The target was a polyketide cyclase: MPVMQSRIIHLSVEKPWAEVYDFAANPGNMPRWAAGLAGGLEADGEDWIAKGGPLGEVRVNFAPHNEFGVIDHVVTLPDGLKVYNALRVTPNGSGTEVSFTLLRLEGMTDEDFEQDASAITADLEMLKSLLEAD

The starting nanobody, numbered sequentially along its chain, was: EVQLVESGGRLVRTGGSLRLSCAASGRLSQFTFTGWFRQAPGKEREVVAAIARSYGKTWHADFVKGRFTISRDNAKNTVYLQMNSLKPEDTAVYYCAAVEYQPNSAAYTWYWGQGTQVTVSS

Structure prediction before any mutation:
């Protein structure tokens, strides 16, 4: 497997790290900001099942609770494709830096990659908006 | 712009056969799934059969297993639904559909054809 093209999508949230981690690492909150999972997540053992998808299940397995801001998760798409999503939160002064490492998977066209990048960007902006709302 | 165009719907008698075709303007490999849905009057749209881009894995609804077969021809960019042993309850508008997932976000987009009418008479 060659090294894939990558892009780090990131933004700053004006909230303390612990608050951002507690919110973003909670799978119950993810449908509120991740549009691809907006139909909801239900626990199924150690996995979570996304509702409302077209055919088959989208399954999500999350990194366990940790002190390092790791919110990495593996998404299994309905055709069986597994994608590792590196989502991280780190301190940034009195706030938090949120970052997602986007990988260009085999077979993705430039348009596919940009569409995926746009979707992740919108998701992180929604996360920021929710966290920064009073 | 992705377009899906169905053809082949018509009136057939119970026990008859019919093949539906769906021509796609985009590449079939662009879509995570391509498939067929149907909607009878006054009922919700329901999935009939689907074919995955990976390995050509197929799925068929229980109510059509053994009677309907989905297939594809990548060279013609076309998906087919072979319908055998047709019953009056198969009467519906049949829609070609495709879904494209974005792998990292799991965001998805549906693409729909305009539908083709299948009517099965007694």
């Amino acid at each position: 497997m060659p090294v894939m093209q990558s892009r780090i999508i990131h933004l700053s949230v004006e909230k303390p790290w612990a608050e951002v981690y507690d919110f973003a690492a909670n799978p119950g909150n993810m449908p509120r900001w991740a549009a691809g999972l907006a139909g909801g997540l239900e626990a199924d053992g150690e996995d979570w099942i996304a509702k409302g998808g077209p055919l088959g299940e989208v399954r999500v397995n999350f990194a366990p609770h940790n002190e390092f801001g790791v919110i990495d998760h593996v998404v299994t798409l309905p055709d069986g494709l597994k994608v590792y999503n590196a989502l991280r939160v780190t301190p940034n002064g009195s706030g938090t830096e949120v970052s997602f490492t986007l990988l260009r998977l085999e077979g993705m066209t430039d348009e596919d990659f940009e569409q995926d990048a746009s979707a992740i960007t919108a998701d992180l902006e929604m996360l920021k908006s929710l966290l920064e709302a009073d | 712009e992705v377009q899906l165009v169905e053809s082949g719907g018509r009136l057939v008698r119970t026990g008859g056969s019919l093949r539906l075709s769906c021509a796609a303007s985009g590449r079939l490999s662009q879509f995570t799934f391509t498939g067929w849905f149907r909607q009878a009057p006054g009922k919700e749209r329901e999935v009939v059969a689907a074919i995955a881009r990976s390995y050509g894995k197929t799925w068929h609804a229980d109510f059509v297993k053994g009677r309907f077969t989905i297939s594809r021809d990548n060279a013609k960019n076309t998906v087919y639904l072979q319908m055998n042993s047709l019953k009056p309850e198969d009467t519906a508008v049949y829609y070609c559909a495709a879904v494209e997932y974005q792998p990292n976000s799991a965001a998805y987009t549906w693409y729909w054809g305009q539908g083709t009418q299948v009517t099965v008479s007694s």

Every structure and binding outcome here was computed, and none was measured.

The first candidate carried Asn104Thr and Ala107Leu in the nanobody's CDR3. Asn104 had hydrogen-bonded to target Asn85, Leu103 and Asp116 while nestling against Phe100, Leu102 and Ile120; Ala107 had grazed target Gly36 and Ala119. The pair was predicted to be deleterious. No reliable pose emerged, perhaps because threonine could not reproduce asparagine's hydrogen bonds.

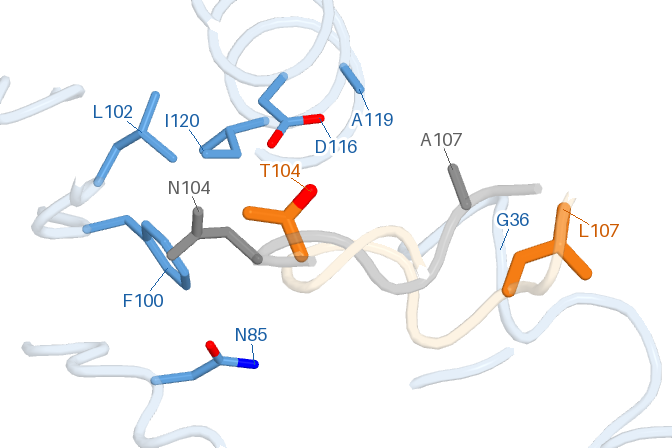
Asn104Thr and Ala107Leu (old side chains gray, new orange), with target Gly36, Asn85 and Asp116 in blue. Each close-up shows one of several predicted models, with close polar atoms joined by dashes; the text follows the consensus of the predictions, so the two can differ.

Ala107Ser changed only that lightly touching alanine. By the model, binding became less likely. The placement was uncertain, but a hydroxyl may have fitted poorly beside target Gly36 and Ala119.

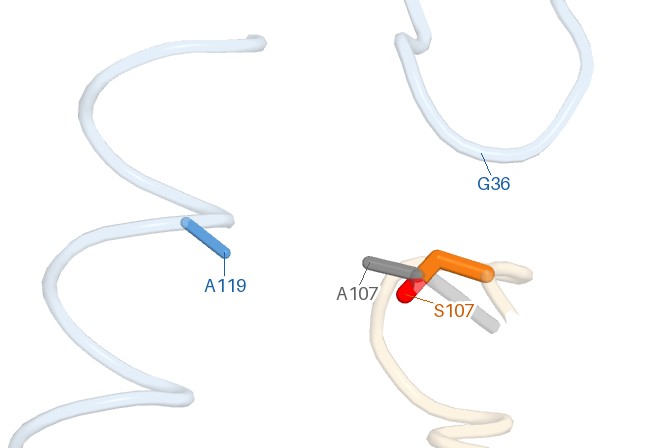
Ala107Ser, with target Gly36 and Ala119.

In CDR1, Thr32Glu replaced a threonine resting on target Asp79. The prediction was deleterious, with no dependable pose. Repulsion between two carboxylates was a plausible cause.

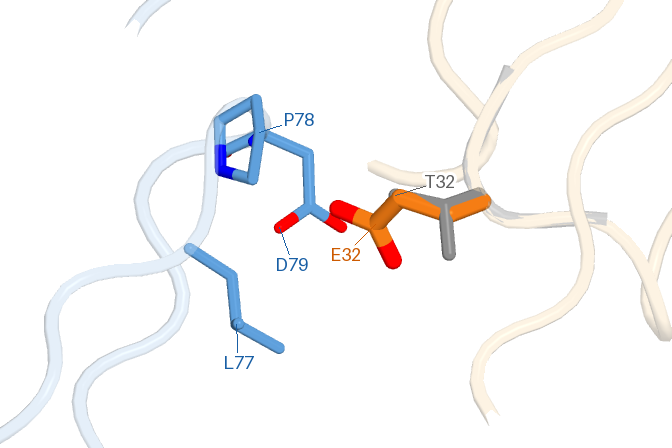
Thr32Glu laid onto the parent's pose, with target Pro78 and Asp79.

Next came Ser105Ala and Ala106Val in CDR3. Ser105 had hydrogen-bonded to target Asp116 and touched Ala119 and Ile120; Ala106 had brushed target Gly36, Leu37, Val75 and Leu77. This candidate was modelled as less likely to bind. Its contacts were unresolved, and either the missing hydroxyl or the added bulk could have mattered.

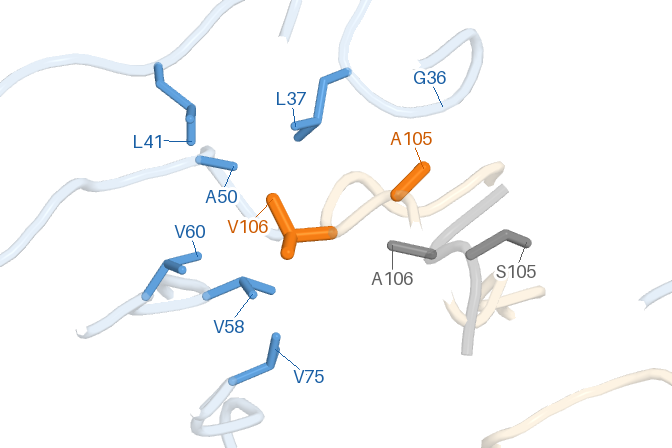
Ser105Ala and Ala106Val, with target Gly36, Leu37 and Val75.

Tyr101Asn and Asn104Lys replaced a CDR3 tyrosine lying against target Pro54, Val58, Leu77 and Pro78, along with the hydrogen-bonding asparagine. The model judged them deleterious and could not settle on a pose. Lost aromatic packing or a partly buried charge might have been responsible.

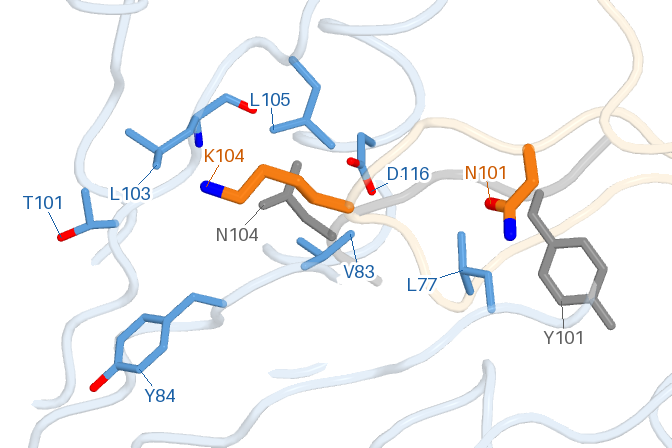
Tyr101Asn and Asn104Lys laid onto the parent's pose, with target Leu77, Val83 and Asp116.

Gln102Leu altered a CDR3 glutamine that lay against target Gln115 and Asp116, hydrogen-bonding to the former. It was predicted to be strongly beneficial and entered the parent sequence. Leucine kept both neighbours without the bond, and the pose shifted, bringing binder Thr32 onto target Pro78 and binder Phe33 onto target Pro54. Nonpolar packing against this target helix apparently outweighed the hydrogen bond.

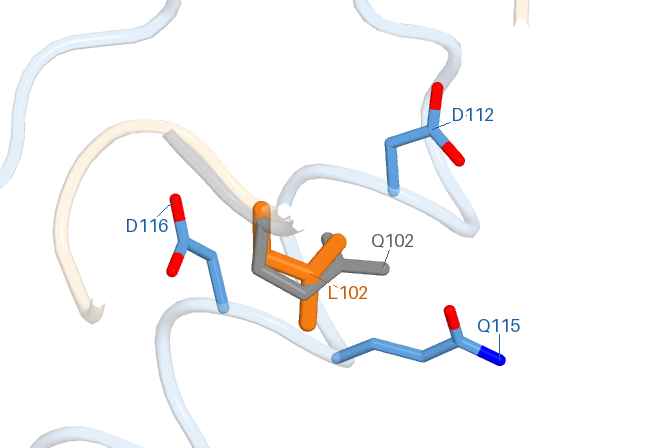
Gln102Leu, with target Asp112, Gln115 and Asp116.

One position along, Pro103Tyr replaced a proline touching target Val83, Leu105 and Met108. Binding was less likely, by the model. Tyrosine traded target Val83 for Leu81 and gained a backbone hydrogen bond to Asp116, but in the shifted pose binder Asn104 and Ser105 lost hydrogen bonding. The larger ring probably displaced the loop.

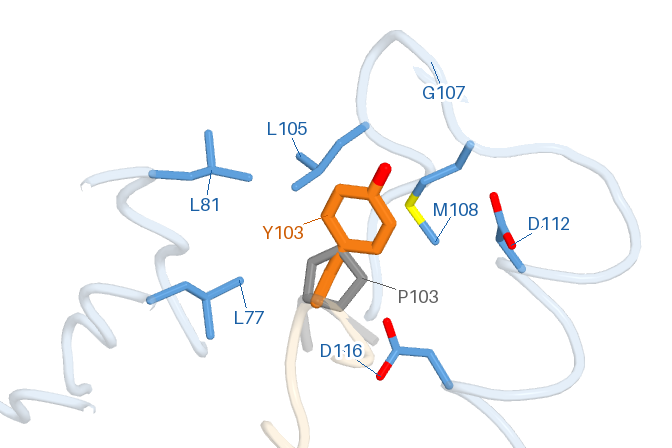
Pro103Tyr, with target Leu81, Leu105 and Met108.

Tyr101Ser with Asn104Ile revisited the tyrosine on target Pro54 and Leu77 and the asparagine bonded to target Asp116. The predicted effect was strongly deleterious, and no trustworthy pose formed. Serine presumably covered little of the hydrophobic patch, while isoleucine's side chain offered no hydrogen bonds.

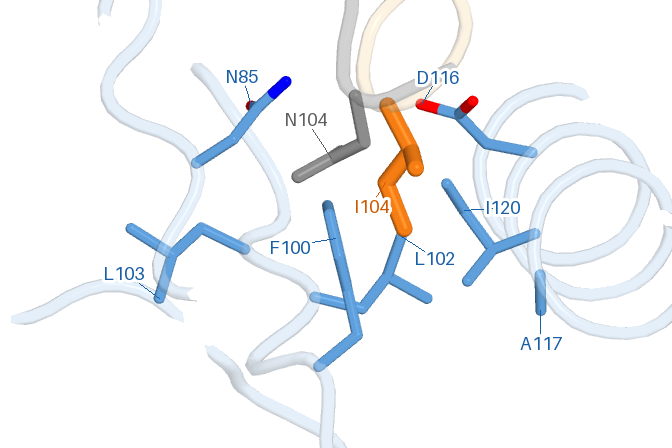
Asn104Ile laid onto the parent's pose, with target Asn85, Phe100 and Asp116.

Phe33Ile and Pro103Leu changed a CDR1 ring on target Pro54 and Leu55, and the proline beside target Met108. The model found this candidate far less likely to bind. With no clear pose to inspect, one guess was that CDR3 needed proline's rigidity.

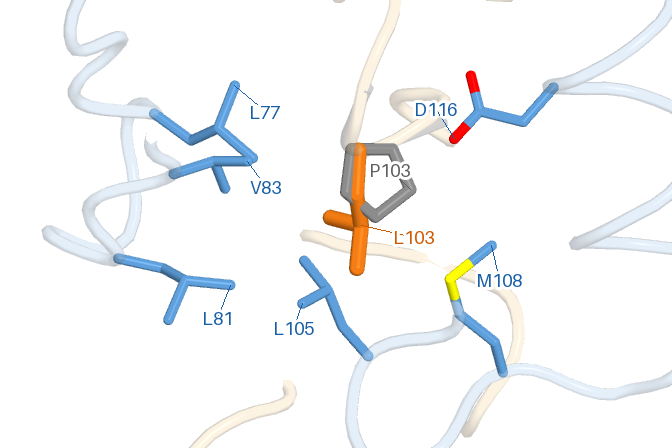
Pro103Leu, with target Val83, Leu105 and Met108.

Phe33Ile was then tried alone, removing the same ring from target Pro54 and Leu55. Predicted to be beneficial, it was carried forward. Isoleucine retained target Leu55, while binder Tyr108 left target Gly53, so the contacts did not explain the gain. The comparison did implicate Pro103Leu in the preceding result.

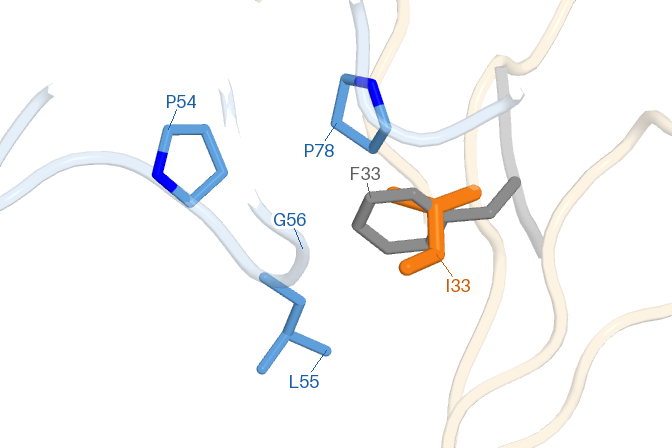
Phe33Ile, with target Pro54, Leu55 and Pro78.

Pro103Val and Tyr108Ile replaced the proline on target Val83, Leu105 and Met108 and a CDR3 tyrosine on target Pro54. Together they were deleterious in the model. Valine moved to target Phe100, Asp116 and Ile120, and isoleucine to Val58. Binder Arg27 gained salt bridges to target Glu111 and Asp112, which seemingly failed to offset packing lost at Pro78 and Asp79.

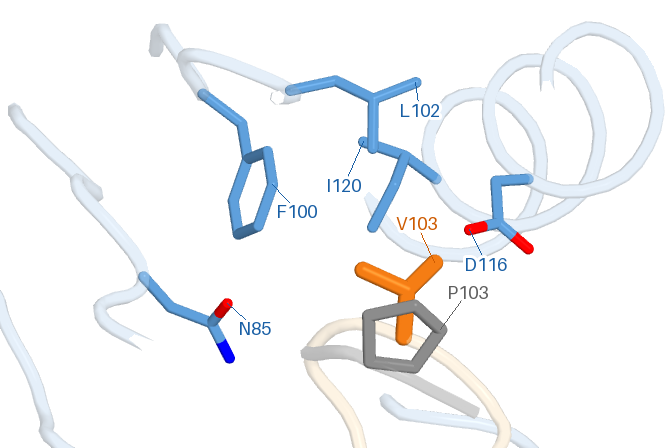
Pro103Val, with the parent laid onto the new pose, and target Phe100, Asp116 and Ile120.

Ala50Leu and Ser105Trp enlarged a CDR2 alanine touching target Leu55 and the serine bonded to target Asp116. Binding became far less likely, by the model. The pose was indeterminate; crowding, particularly by tryptophan, was a reasonable suspicion.

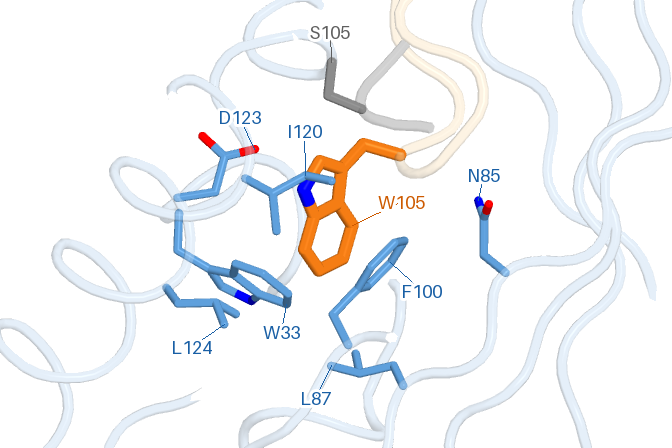
Ser105Trp, with target Trp33, Phe100 and Ile120.

Asn104Tyr changed only the asparagine bonded to target Asn85, Leu103 and Asp116. It was predicted to be strongly deleterious. Tyrosine hydrogen-bonded to target Asp123 instead, and the pose moved, taking binder Val99 and Tyr101 off target Pro54. The side chain was probably too long for the original site.

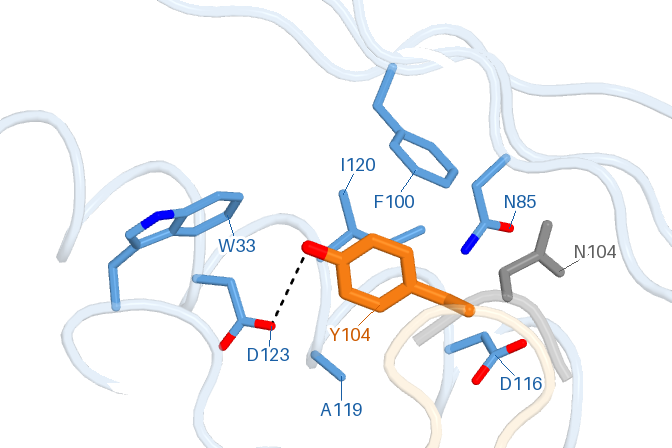
Asn104Tyr, with target Phe100, Asp116 and Asp123.

Tyr101Asp and Ser105Asp replaced the ring on the target's Pro54 patch and the hydroxyl at target Asp116. The model rated binding far less likely and gave no secure placement. One carboxylate would presumably have faced hydrophobic residues, and the other a like charge.

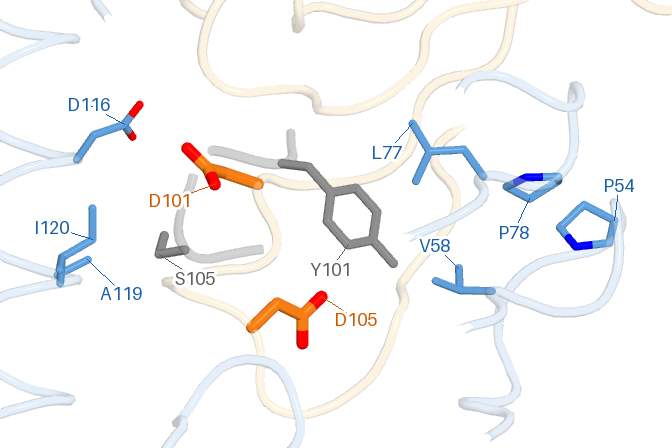
Tyr101Asp and Ser105Asp, with target Pro54, Leu77 and Asp116.

Gln30Ile in CDR1 and Tyr55Asn in CDR2 changed residues with no consistent target contact. This candidate was more likely to bind, by the model, and became the parent sequence. Isoleucine reached target Gly107, and asparagine bonded to the backbone of target Asp79. Binder Phe31 settled on target Leu81 and Met108, and binder Arg27 formed a salt bridge with target Asp112. That broader grip may have outweighed packing lost around target Asp79, though neither mutation was tested alone.

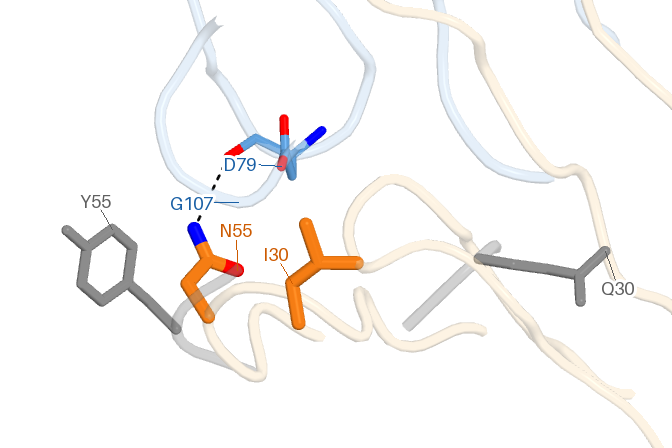
Gln30Ile and Tyr55Asn, with the parent laid onto the new pose, and target Asp79 and Gly107.

Asn104His and Trp110Ala replaced the asparagine bonded to target Asn85, Leu103 and Asp116 and a CDR3 tryptophan on target Leu55. The prediction was beneficial, and both were kept. Histidine preserved the bonds involving backbone atoms and added packing on target Val83, Leu103 and Ile120; alanine touched target Pro54, while CDR2 lost some hydrogen bonds. Smaller than tyrosine, histidine may have filled the site without dislodging the loop, but the credit could not be divided.

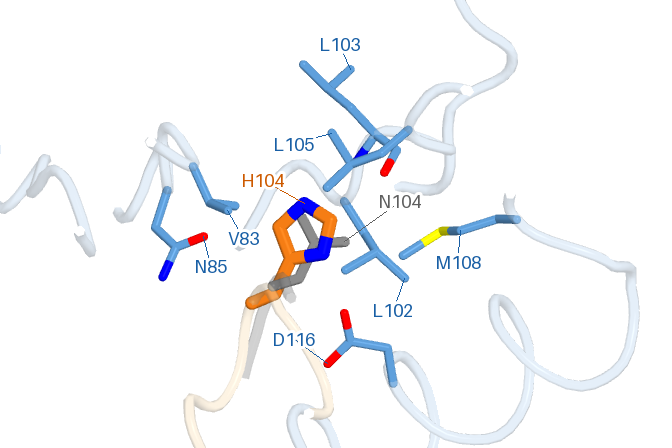
Asn104His, with target Val83, Asn85, Leu103 and Asp116.

Ser29Arg and Gly35Ile enlarged CDR1 residues that had skimmed target Asp112 and Leu55, respectively. They were predicted to be deleterious. Arginine formed salt bridges with target Asp112 and Asp116 and hydrogen-bonded to Gln115, while isoleucine met target Pro54 and Leu55. However, binder Phe37 and Val99 lost that leucine, and binder Ala52 left target Asp79, suggesting that the new contacts displaced better ones.

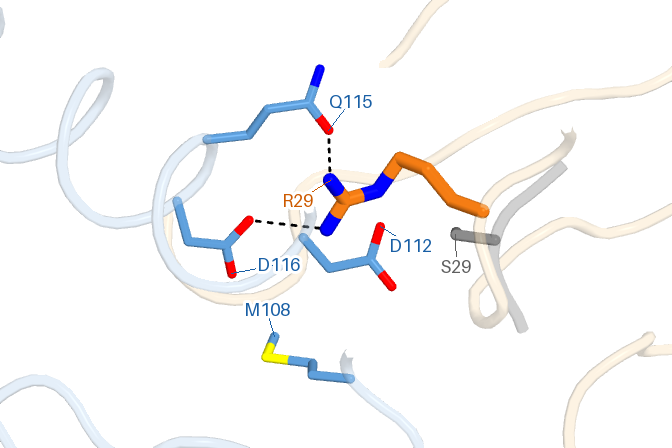
Ser29Arg, with target Asp112, Gln115 and Asp116.

The best design thus combined Gln30Ile, Phe33Ile, Tyr55Asn, Gln102Leu, Asn104His and Trp110Ala. It had a confidently modelled interface and was predicted to be far more likely to bind than the starting nanobody.

Its sequence was: EVQLVESGGRLVRTGGSLRLSCAASGRLSIFTITGWFRQAPGKEREVVAAIARSNGKTWHADFVKGRFTISRDNAKNTVYLQMNSLKPEDTAVYYCAAVEYLPHSAAYTAYWGQGTQVTVSS

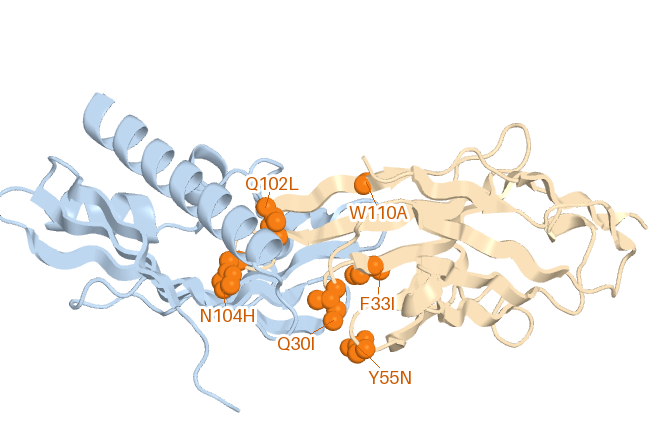
The final complex, with the target pale blue, the binder pale orange and the mutated side chains as orange spheres.

Overall, the predictions favored an interface carried by CDR3: aromatic Tyr101 on target Leu77 and Pro78, nonpolar Leu102 on target Gln115 and Asp116, and compact Pro103 on target Leu105 and Met108. Binder position 104 suited a medium-sized, hydrogen-bonding side chain, and position 105 a small polar one, although the evidence for histidine, Tyr101 and Ser105 came from paired mutations. Around that loop, the model favored hydrophobic support from binder Ile30, Phe31 and Ile33, near target Gly107, Leu81 and Leu55 respectively. It disfavored acidic residues facing target Asp79 or Asp116, replacement of binder Pro103 or Ala107, very large rings at binder positions 104 and 105, and new salt bridges that came at the expense of existing packing.